# Side-chain swaps in an antibody against ribosomal protein uL18

The antibody Fv in this example covered a largely helical surface of bacterial large ribosomal subunit protein uL18, together with a connecting loop. The patch mixed charged and polar side chains with a few hydrophobic ones. All structures and binding outcomes described here came from computation, and none was measured.

Target sequence: MSRKTQQRARMRKVRHRRVRKSIRGDAARPRLNVFRSLKHIYAQVIDDTAGATLLSLSTNTPEIRSQLESGMDRKAQSRLVGQVLGEKMKAQGVSSVTFDRGGYQYHGRVKALAEGVRECGLEF

Starting antibody: VH: QVQLQESGPGLVAPSQSLSITCTVSGFSLSNYIMNWVRQPPGKGLEWLGMISFGGTARYNSALKSRLSISKDNSKSQVFLKMNSLHTDDTARYYCARQLASQLDYWGQGTTLTVSS VL: DIVLTQSPASLSASVGETVTITCRASGNIYGFLAWYQQKQGKSPQLLVYYASSLADGVPSRFSGSGSGTQYSLKINSLQPEDFGSYYCQHSYSKPLTFGGGTKLEIK

The predicted pose of the binder on its target:
Amino acid sequence: MSRKTQQRARMRKVRHRRVRKSIRGDAARPRLNVFRSLKHIYAQVIDDTAGATLLSLSTNTPEIRSQLESGMDRKAQSRLVGQVLGEKMKAQGVSSVTFDRGGYQYHGRVKALAEGVRECGLEF
Amino acid sequence: QVQLQESGPGLVAPSQSLSITCTVSGFSLSNYIMNWVRQPPGKGLEWLGMISFGGTARYNSALKSRLSISKDNSKSQVFLKMNSLHTDDTARYYCARQLASQLDYWGQGTTLTVSS
Amino acid sequence: DIVLTQSPASLSASVGETVTITCRASGNIYGFLAWYQQKQGKSPQLLVYYASSLADGVPSRFSGSGSGTQYSLKINSLQPEDFGSYYCQHSYSKPLTFGGGTKLEIK
């Protein structure tokens, strides 16, 4: 890992810690956390009070991989992850979340995932 | 509000081609998979194909290469073309929006009759 | 392709009865199953998605259940407006396929 890559990862962790001070999820309104790599986006739905991950989904998950098509750019793939995750959240009785963008800016793949979740009627 | 509307020729002779347009409003075609489904009179629903977020299409294998699905995101239109029509292609044709596992919005459908 | 076998093909019932419609998949669809109601001359309308979640506005007398290859739709205390046709559909893989339908008629 290059020095610049390590510094970017460290600064993202610093930003995430600052945001986490005010963002906390519970069973009724869990925390939707996002992480992205070069090729993939990852999302977790977390009950911080129970210390439990309620749902986890990514572009690497078999059920998402089976739905990916050629011609889908990474924003489109991220939106699909958001739509399936939102559907699963609704199926578990979750109707609102606290969005934790993981120290990333709200644009690109992160925004696309969030919009996919909102398309299922999740509030945040 | 989400709306889908199919329009097509109504009556077509055998061996000719069908073109149906689905015009949508209330959402962007670049954000949803769009599906085509048909229903022959008095019969069940048959999936014809879909077009992905990025414009890649997949088709019902039983209808072989007679189908073509495309879209124009800027015009909010999805297109279905079917070649070499037979009388058993007579059906009501629907477009439907897909959200994850669900076809959540359907058009009212348009009837195609294939008859000489 | 995943084949959905829906049963029964037709069903007669009285208002107030409880009915169950089944949908069997030829392979695991991991809960990616939806149920639709279609009234005469109308477009299908979503009732249940992801096997057991009710779509907005659907009465609680409808319930979906199942996993793997076996799924069902239950309608408690039938009302006059519940008569029509019902279809299951999977979205686990391409192609999407529908069950053959169940026509629910008033006895």
């Amino acid at each position: 890992m290059s020095r610049k890559t390590q510094q970017r990862a460290r600064m993202r962790k610093v930003r995430h810690r600052r945001v986490r001070k005010s963002i906390r999820g519970d069973a009724a309104r869990p925390r939707l956390n996002v992480f992205r790599s070069l090729k993939h986006i990852y999302a977790q739905v977390i009950d911080d009070t129970a210390g439990a991950t309620l749902l986890s989904l990514s572009t690497n998950t078999p059920e998402i991989r089976s739905q990916l098509e050629s011609g889908m750019d990474r924003k489109a793939q991220s939106r699909l992850v958001g739509q399936v995750l939102g559907e699963k959240m609704k199926a578990q009785g979750v109707s609102s979340v606290t969005f934790d963008r993981g120290g990333y800016q709200y644009h690109g793949r992160v925004k696309a995932l969030a919009e996919g979740v909102r398309e299922c009627g999740l509030e945040f | 509000q989400v709306q889908l509307q199919e329009s097509g020729p109504g009556l077509v002779a055998p061996s000719q081609s069908l073109s149906i347009t689905c015009t949508v409003s209330g959402f962007s075609l670049s954000n949803y998979i769009m599906n085509w489904v048909r229903q022959p009179p008095g019969k069940g629903l048959e999936w014809l194909g879909m077009i992905s977020f990025g414009g890649t299409a997949r088709y019902n294998s039983a209808l072989k290469s007679r189908l073509s699905i495309s879209k124009d995101n800027s015009k909010s239109q999805v297109f279905l073309k079917m070649n070499s029509l037979h009388t058993d292609d007579t059906a009501r044709y629907y477009c439907a929006r897909q959200l994850a596992s669900q076809l959540d919005y359907w058009g009212q459908g348009t009837t195609l009759t294939v008859s000489s | 392709d995943i084949v959905l076998t829906q049963s029964p093909a037709s069903l007669s019932a009285s208002v107030g009865e409880t009915v169950t419609i089944t949908c069997r998949a030829s392979g695991n669809i991991y809960g990616f199953l939806a149920w639709y109601q279609q009234k005469q001359g109308k477009s299908p309308q979503l009732l249940v998605y992801y096997a057991s979640s009710l779509a907005d506005g659907v009465p609680s007398r409808f319930s979906g259940s199942g996993s793997g290859t076996q799924y069902s739709l239950k309608i408690n205390s039938l009302q006059p407006e519940d008569f029509g046709s019902y279809y299951c559909q999977h979205s686990y893989s391409k192609p999407l396929t529908f069950g053959g339908g169940t026509k629910l008629e008033i006895k």

Numbering runs sequentially along each chain and follows no antibody scheme. Antibody residues are marked heavy or light; all others belong to the target. Each mutant was built on the best design so far, the working design, and compared with it.

## Heavy leucine 99 to threonine, light tyrosine 92 to phenylalanine

Heavy Leu99, in CDR-H3, rested against target Gln83, Glu119 and Cys120, while light Tyr92 only grazed Ser66 and Gln67. With both swaps, the mutant was predicted to be a far poorer binder and was discarded. The model could not place it reliably. Shortening the leucine may have cost packing, but the two effects could not be separated.

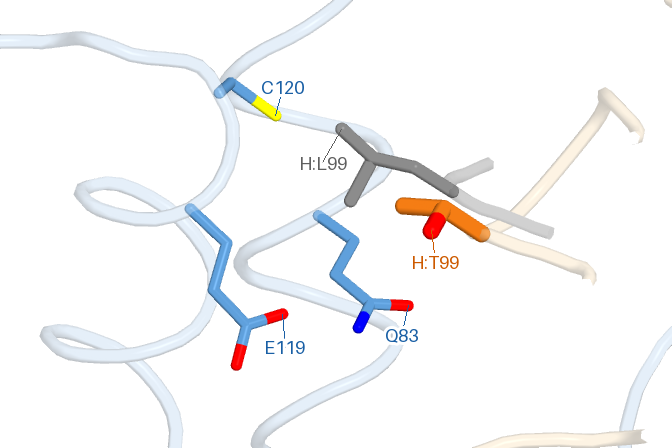
Heavy leucine 99 to threonine beside target Gln83, Glu119 and Cys120, with the old side chain gray, the new one orange and target residues blue. Dashes in these pictures mark polar contacts in a single prediction; the text counts only contacts that most of the models share.

## Heavy leucine 99 to alanine, heavy serine 101 to aspartate

Heavy Leu99 was swapped again, along with heavy Ser101, which hydrogen-bonded to target Glu87 through both backbone and side chain. Per the model, the pair probably impaired recognition severely, and neither was kept. No trustworthy complex emerged. Alanine would remove most of the leucine's packing surface, and aspartate might repel Glu87.

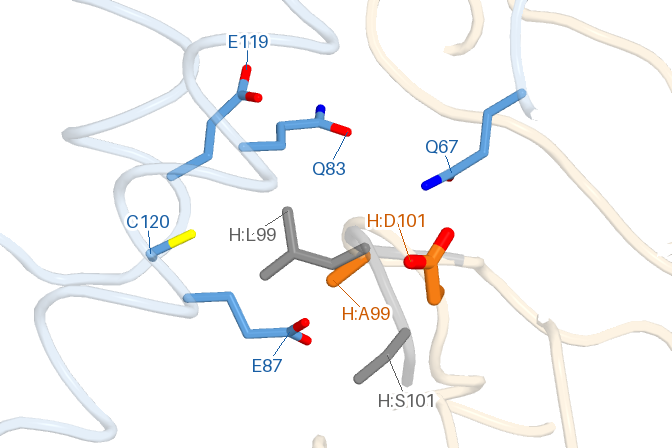
Heavy leucine 99 to alanine and serine 101 to aspartate, overlaid on the earlier design's pose, near target Gln83, Glu87, Glu119 and Cys120.

## Light phenylalanine 32 to methionine, light serine 91 to glycine

Light Phe32, in CDR-L1, lay against target Glu63 and Val84; light Ser91 had no consistent partner. The predicted effect of the swaps was stronger binding, and this mutant became the working design.

Light Met32 retained both contacts, and light Gly91 brushed Gln67. Elsewhere, heavy Ala100 gained a backbone hydrogen bond to Gln83, and light Tyr49 reached Lys90. Flexible methionine and small glycine may together have let the antibody settle more closely.

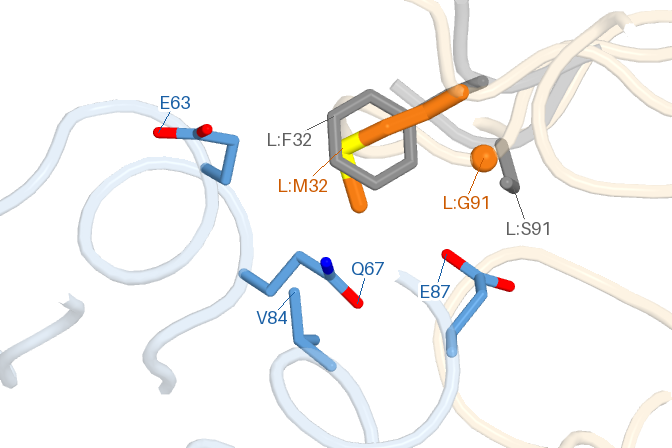
Light phenylalanine 32 to methionine and serine 91 to glycine, with target Glu63, Gln67, Val84 and Glu87.

## Light tyrosine 49 to glutamine, light lysine 94 to arginine

Light Tyr49, a framework residue, leaned on target Glu87 and Lys90, and light Lys94 formed a salt bridge with Glu69. The model rated this mutant a much poorer binder, so it was dropped.

Light Gln49 scarcely reached Lys90, and light Met32 lost Val84. Light Arg94 kept the salt bridge and added contacts with Gln67. The missing aromatic ring therefore seemed the likelier cause, although it was not tested separately here.

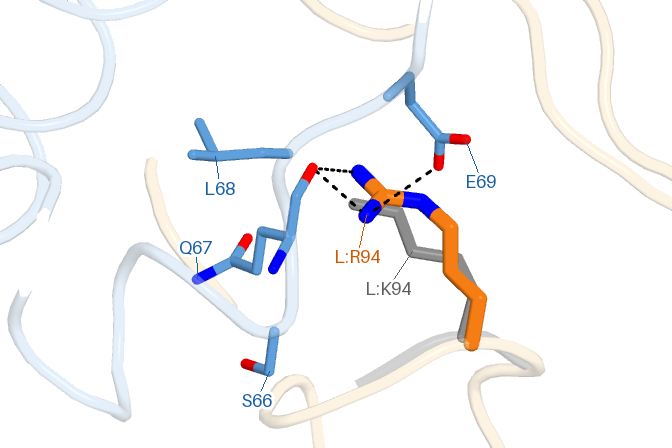
Light lysine 94 to arginine beside target Ser66, Gln67, Leu68 and Glu69.

## Heavy leucine 99 to phenylalanine, light tyrosine 30 to glutamine

Heavy Leu99 still sat among target Gln83, Glu119 and Cys120, and light Tyr30 touched Pro62. In the model, these swaps greatly impaired recognition, and the working design stood. The binding geometry was uncertain. Smaller, polar and larger replacements for the leucine had now all fared badly, suggesting a close fit, though each came with a second swap.

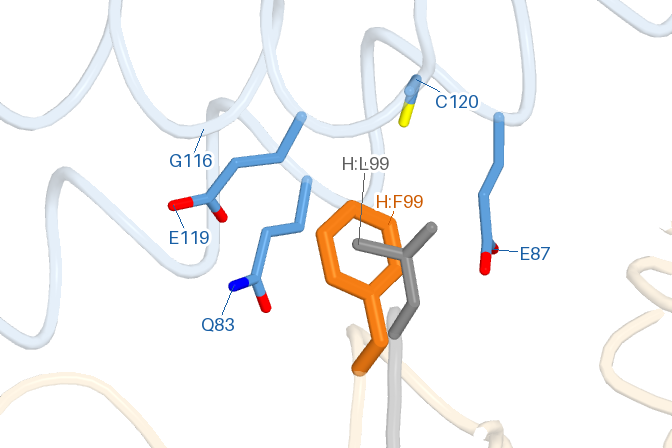
Heavy leucine 99 to phenylalanine among target Gln83, Glu87, Gly116, Glu119 and Cys120.

## Heavy serine 101 to isoleucine

Heavy Ser101, the hydrogen-bonding partner of target Glu87, was next changed alone. Binding was expected to become much weaker, and the swap was rejected. No dependable pose was found, but isoleucine lacks a hydroxyl and adds branched bulk. The position probably needed a small hydrogen-bond donor facing the carboxylate.

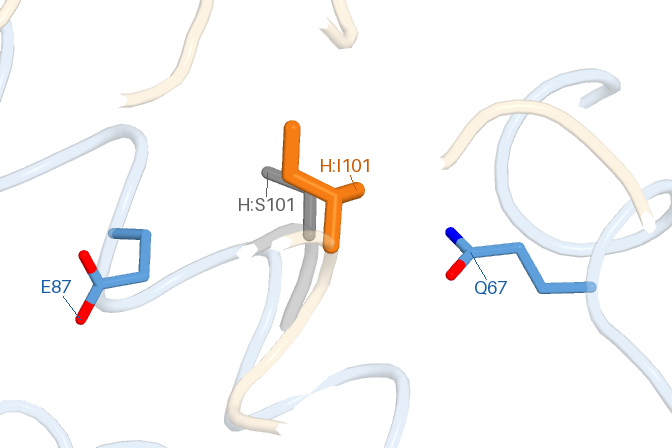
Heavy serine 101 to isoleucine near target Gln67 and Glu87.

## Light tyrosine 49 to valine

Light Tyr49 spanned target Glu87 and Lys90. With valine there, the antibody was a poorer predicted binder and was set aside. Light Val49 touched only Glu87, heavy Phe53 lost Arg79, and heavy Ser101 lost its backbone bond to Glu87. Like glutamine, valine apparently could not replace the broad surface of the ring.

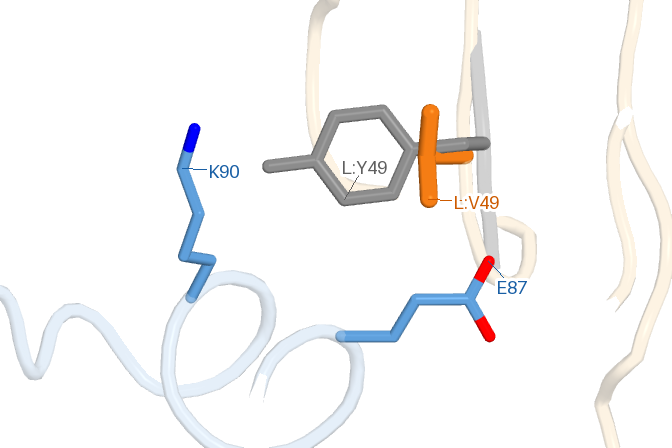
Light tyrosine 49 to valine beside target Glu87 and Lys90.

## Heavy glutamine 102 to arginine, light lysine 94 to arginine

Heavy Gln102 hydrogen-bonded to target Glu87, and light Lys94 paired with Glu69. According to the model, the two arginines probably enhanced recognition, and both entered the working design.

Heavy Arg102 formed a salt bridge with Glu87. Light Arg94 kept the bridge to Glu69, lay along Gln67 and bonded to its backbone, although light Tyr49 lost Lys90. Arginine offers positive charge and several hydrogen-bond donors, which plausibly suited both acidic sites. Neither swap could be credited alone.

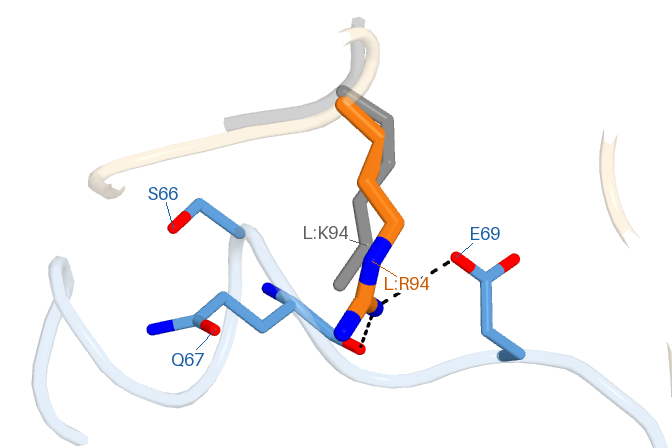
Light lysine 94 to arginine with target Ser66, Gln67 and Glu69.

## Light methionine 32 to isoleucine

Light Met32 contacted target Glu63 and Val84. The computed effect of isoleucine was much weaker binding, so methionine stayed.

Light Ile32 kept only Glu63. Heavy Thr56 gained a bond to the Ser70 backbone, but heavy Phe53 lost Gln83, light Tyr30 lost Pro62 and light Tyr92 lost Glu63. Phenylalanine and methionine had both reached Val84, so isoleucine was perhaps too short, or branched too near the backbone.

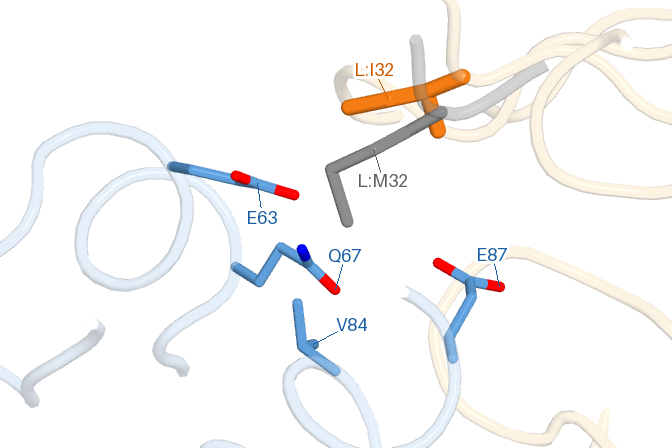
Light methionine 32 to isoleucine among target Glu63, Gln67, Val84 and Glu87.

## Heavy arginine 102 to asparagine

Heavy Arg102 made a salt bridge with target Glu87. The asparagine mutant was modelled as a poorer binder and was not kept. Heavy Asn102 offered Glu87 only a hydrogen bond. Heavy Ser101 lost its backbone bond to that glutamate, light Met32 lost Val84 and light Tyr50 lost Ala91. Arginine's charge and reach thus appeared to matter.

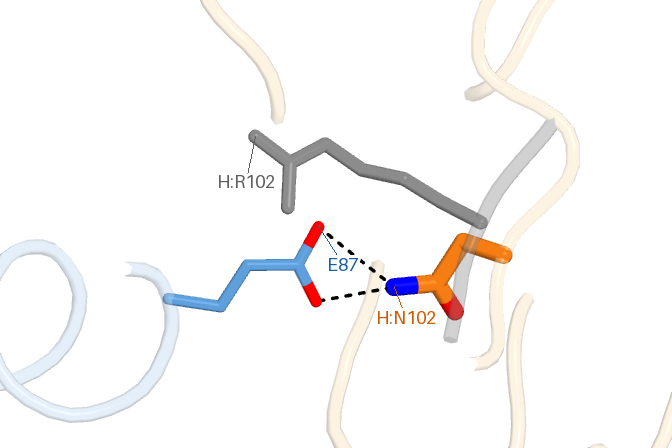
Heavy arginine 102 to asparagine beside target Glu87.

## Light arginine 94 to glutamate

Light Arg94, in CDR-L3, engaged target Gln67 and Glu69. Per the model, reversing its charge sharply impaired recognition, and arginine was retained. Light Glu94 lost those interactions and placed a negative charge near Glu69, making repulsion a likely contributor. The backbone bonds from heavy Ala100 and heavy Ser101 also disappeared.

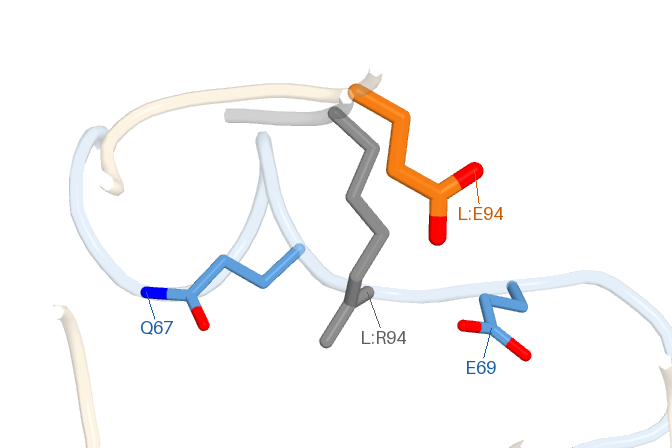
Light arginine 94 to glutamate near target Gln67 and Glu69.

## Heavy asparagine 31 to tryptophan, light tyrosine 92 to histidine

Heavy Asn31, in CDR-H1, touched and hydrogen-bonded to target Arg79, while its backbone bonded to Gln83. Light Tyr92 now covered Pro62, Glu63 and Ser66, with a backbone bond to Ser66. The mutant was predicted to bind more weakly and was dropped.

Heavy Trp31 lost the Arg79 hydrogen bond but kept the other contacts. Light His92 merely skimmed Ser66, and contacts elsewhere with Pro62, Gln83 and Val84 were lost. Either swap could have been responsible.

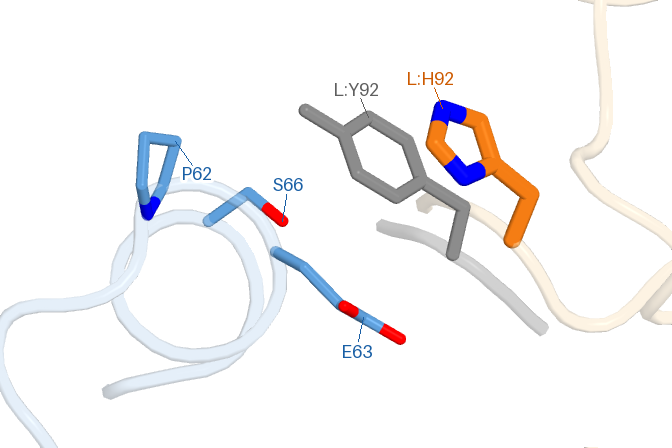
Light tyrosine 92 to histidine beside target Pro62, Glu63 and Ser66.

## Heavy glycine 54 to aspartate

Heavy Gly54, in CDR-H2, made no lasting contact with the target. Aspartate gave a better predicted binder, which became the working design.

Heavy Asp54 nestled against Met72, Asp73 and Ala76 and hydrogen-bonded to the Asp73 backbone, while heavy Phe53 gained contact with Leu80. These additions apparently outweighed the cost of bringing two aspartates together. Unlike glutamate at light position 94, this acid displaced no salt bridge.

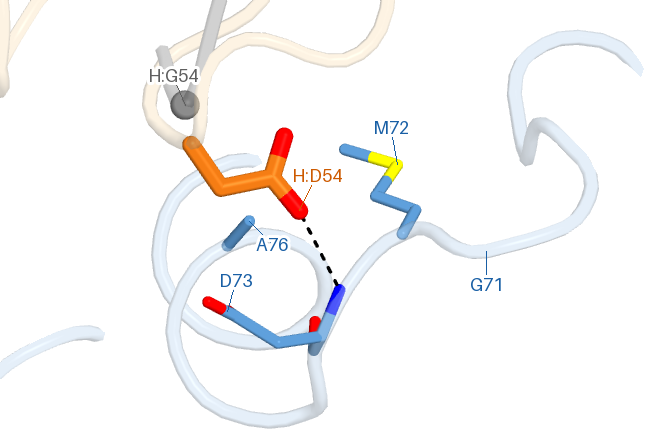
Heavy glycine 54 to aspartate with target Gly71, Met72, Asp73 and Ala76.

## Heavy glutamine 98 to glycine, light tyrosine 92 to leucine

Heavy Gln98 made glancing contact with target Gln67 and Gln83. Light Tyr92 rested on Glu63 and Ser66 and bonded to the latter through its backbone. The model indicated greatly impaired recognition, and both swaps were rejected. Without a reliable pose, contacts could not explain the result; a looser CDR-H3 and lost aromatic packing were both possible.

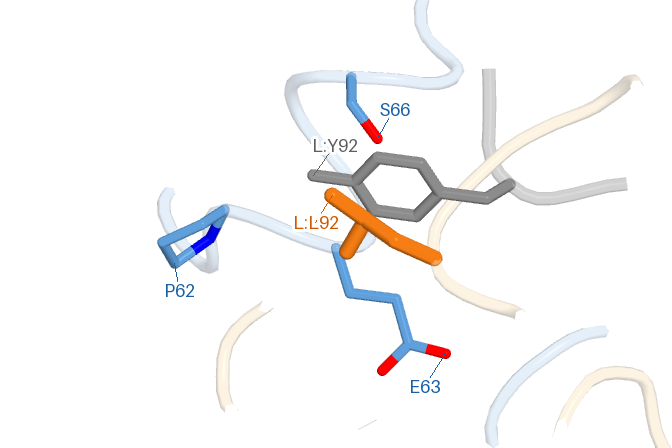
Light tyrosine 92 to leucine near target Pro62, Glu63 and Ser66.

## The final design and the preferences of uL18

The best design carried light Met32, light Gly91, light Arg94, heavy Asp54 and heavy Arg102. It was predicted to bind far better than the starting antibody.

Final antibody: VH: QVQLQESGPGLVAPSQSLSITCTVSGFSLSNYIMNWVRQPPGKGLEWLGMISFDGTARYNSALKSRLSISKDNSKSQVFLKMNSLHTDDTARYYCARQLASRLDYWGQGTTLTVSS VL: DIVLTQSPASLSASVGETVTITCRASGNIYGMLAWYQQKQGKSPQLLVYYASSLADGVPSRFSGSGSGTQYSLKINSLQPEDFGSYYCQHGYSRPLTFGGGTKLEIK

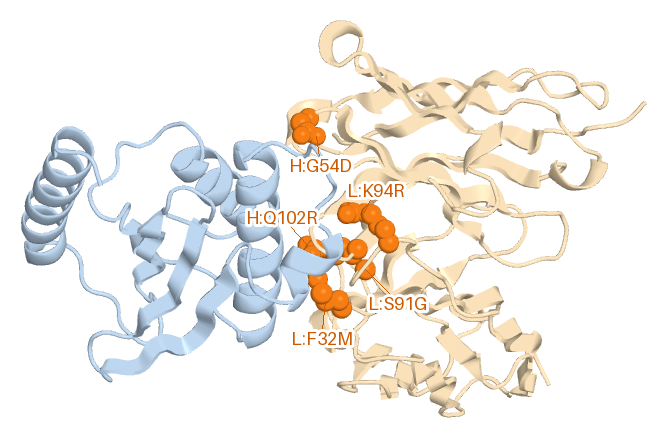
The final complex, with the target pale blue, the antibody pale orange and side chains that differ from the start as orange spheres.

The predictions favored positive charges and hydrogen-bond donors opposite two target glutamates: heavy Ser101 and heavy Arg102 at Glu87, and light Arg94 at Glu69. For packing, they favored a long, flexible methionine at light 32, tyrosine at light 49 and, on evidence from paired swaps only, leucine at heavy 99 and tyrosine at light 92. At the target loop they preferred aspartate to glycine at heavy 54, where it could reach the backbone. Heavy Phe53 and heavy Arg58 supplied further packing and a salt bridge, but were never varied.

The predictions disfavored an acid at light 94, hydrophobic bulk at heavy 101, and shorter side chains at light 32, light 49 and heavy 102.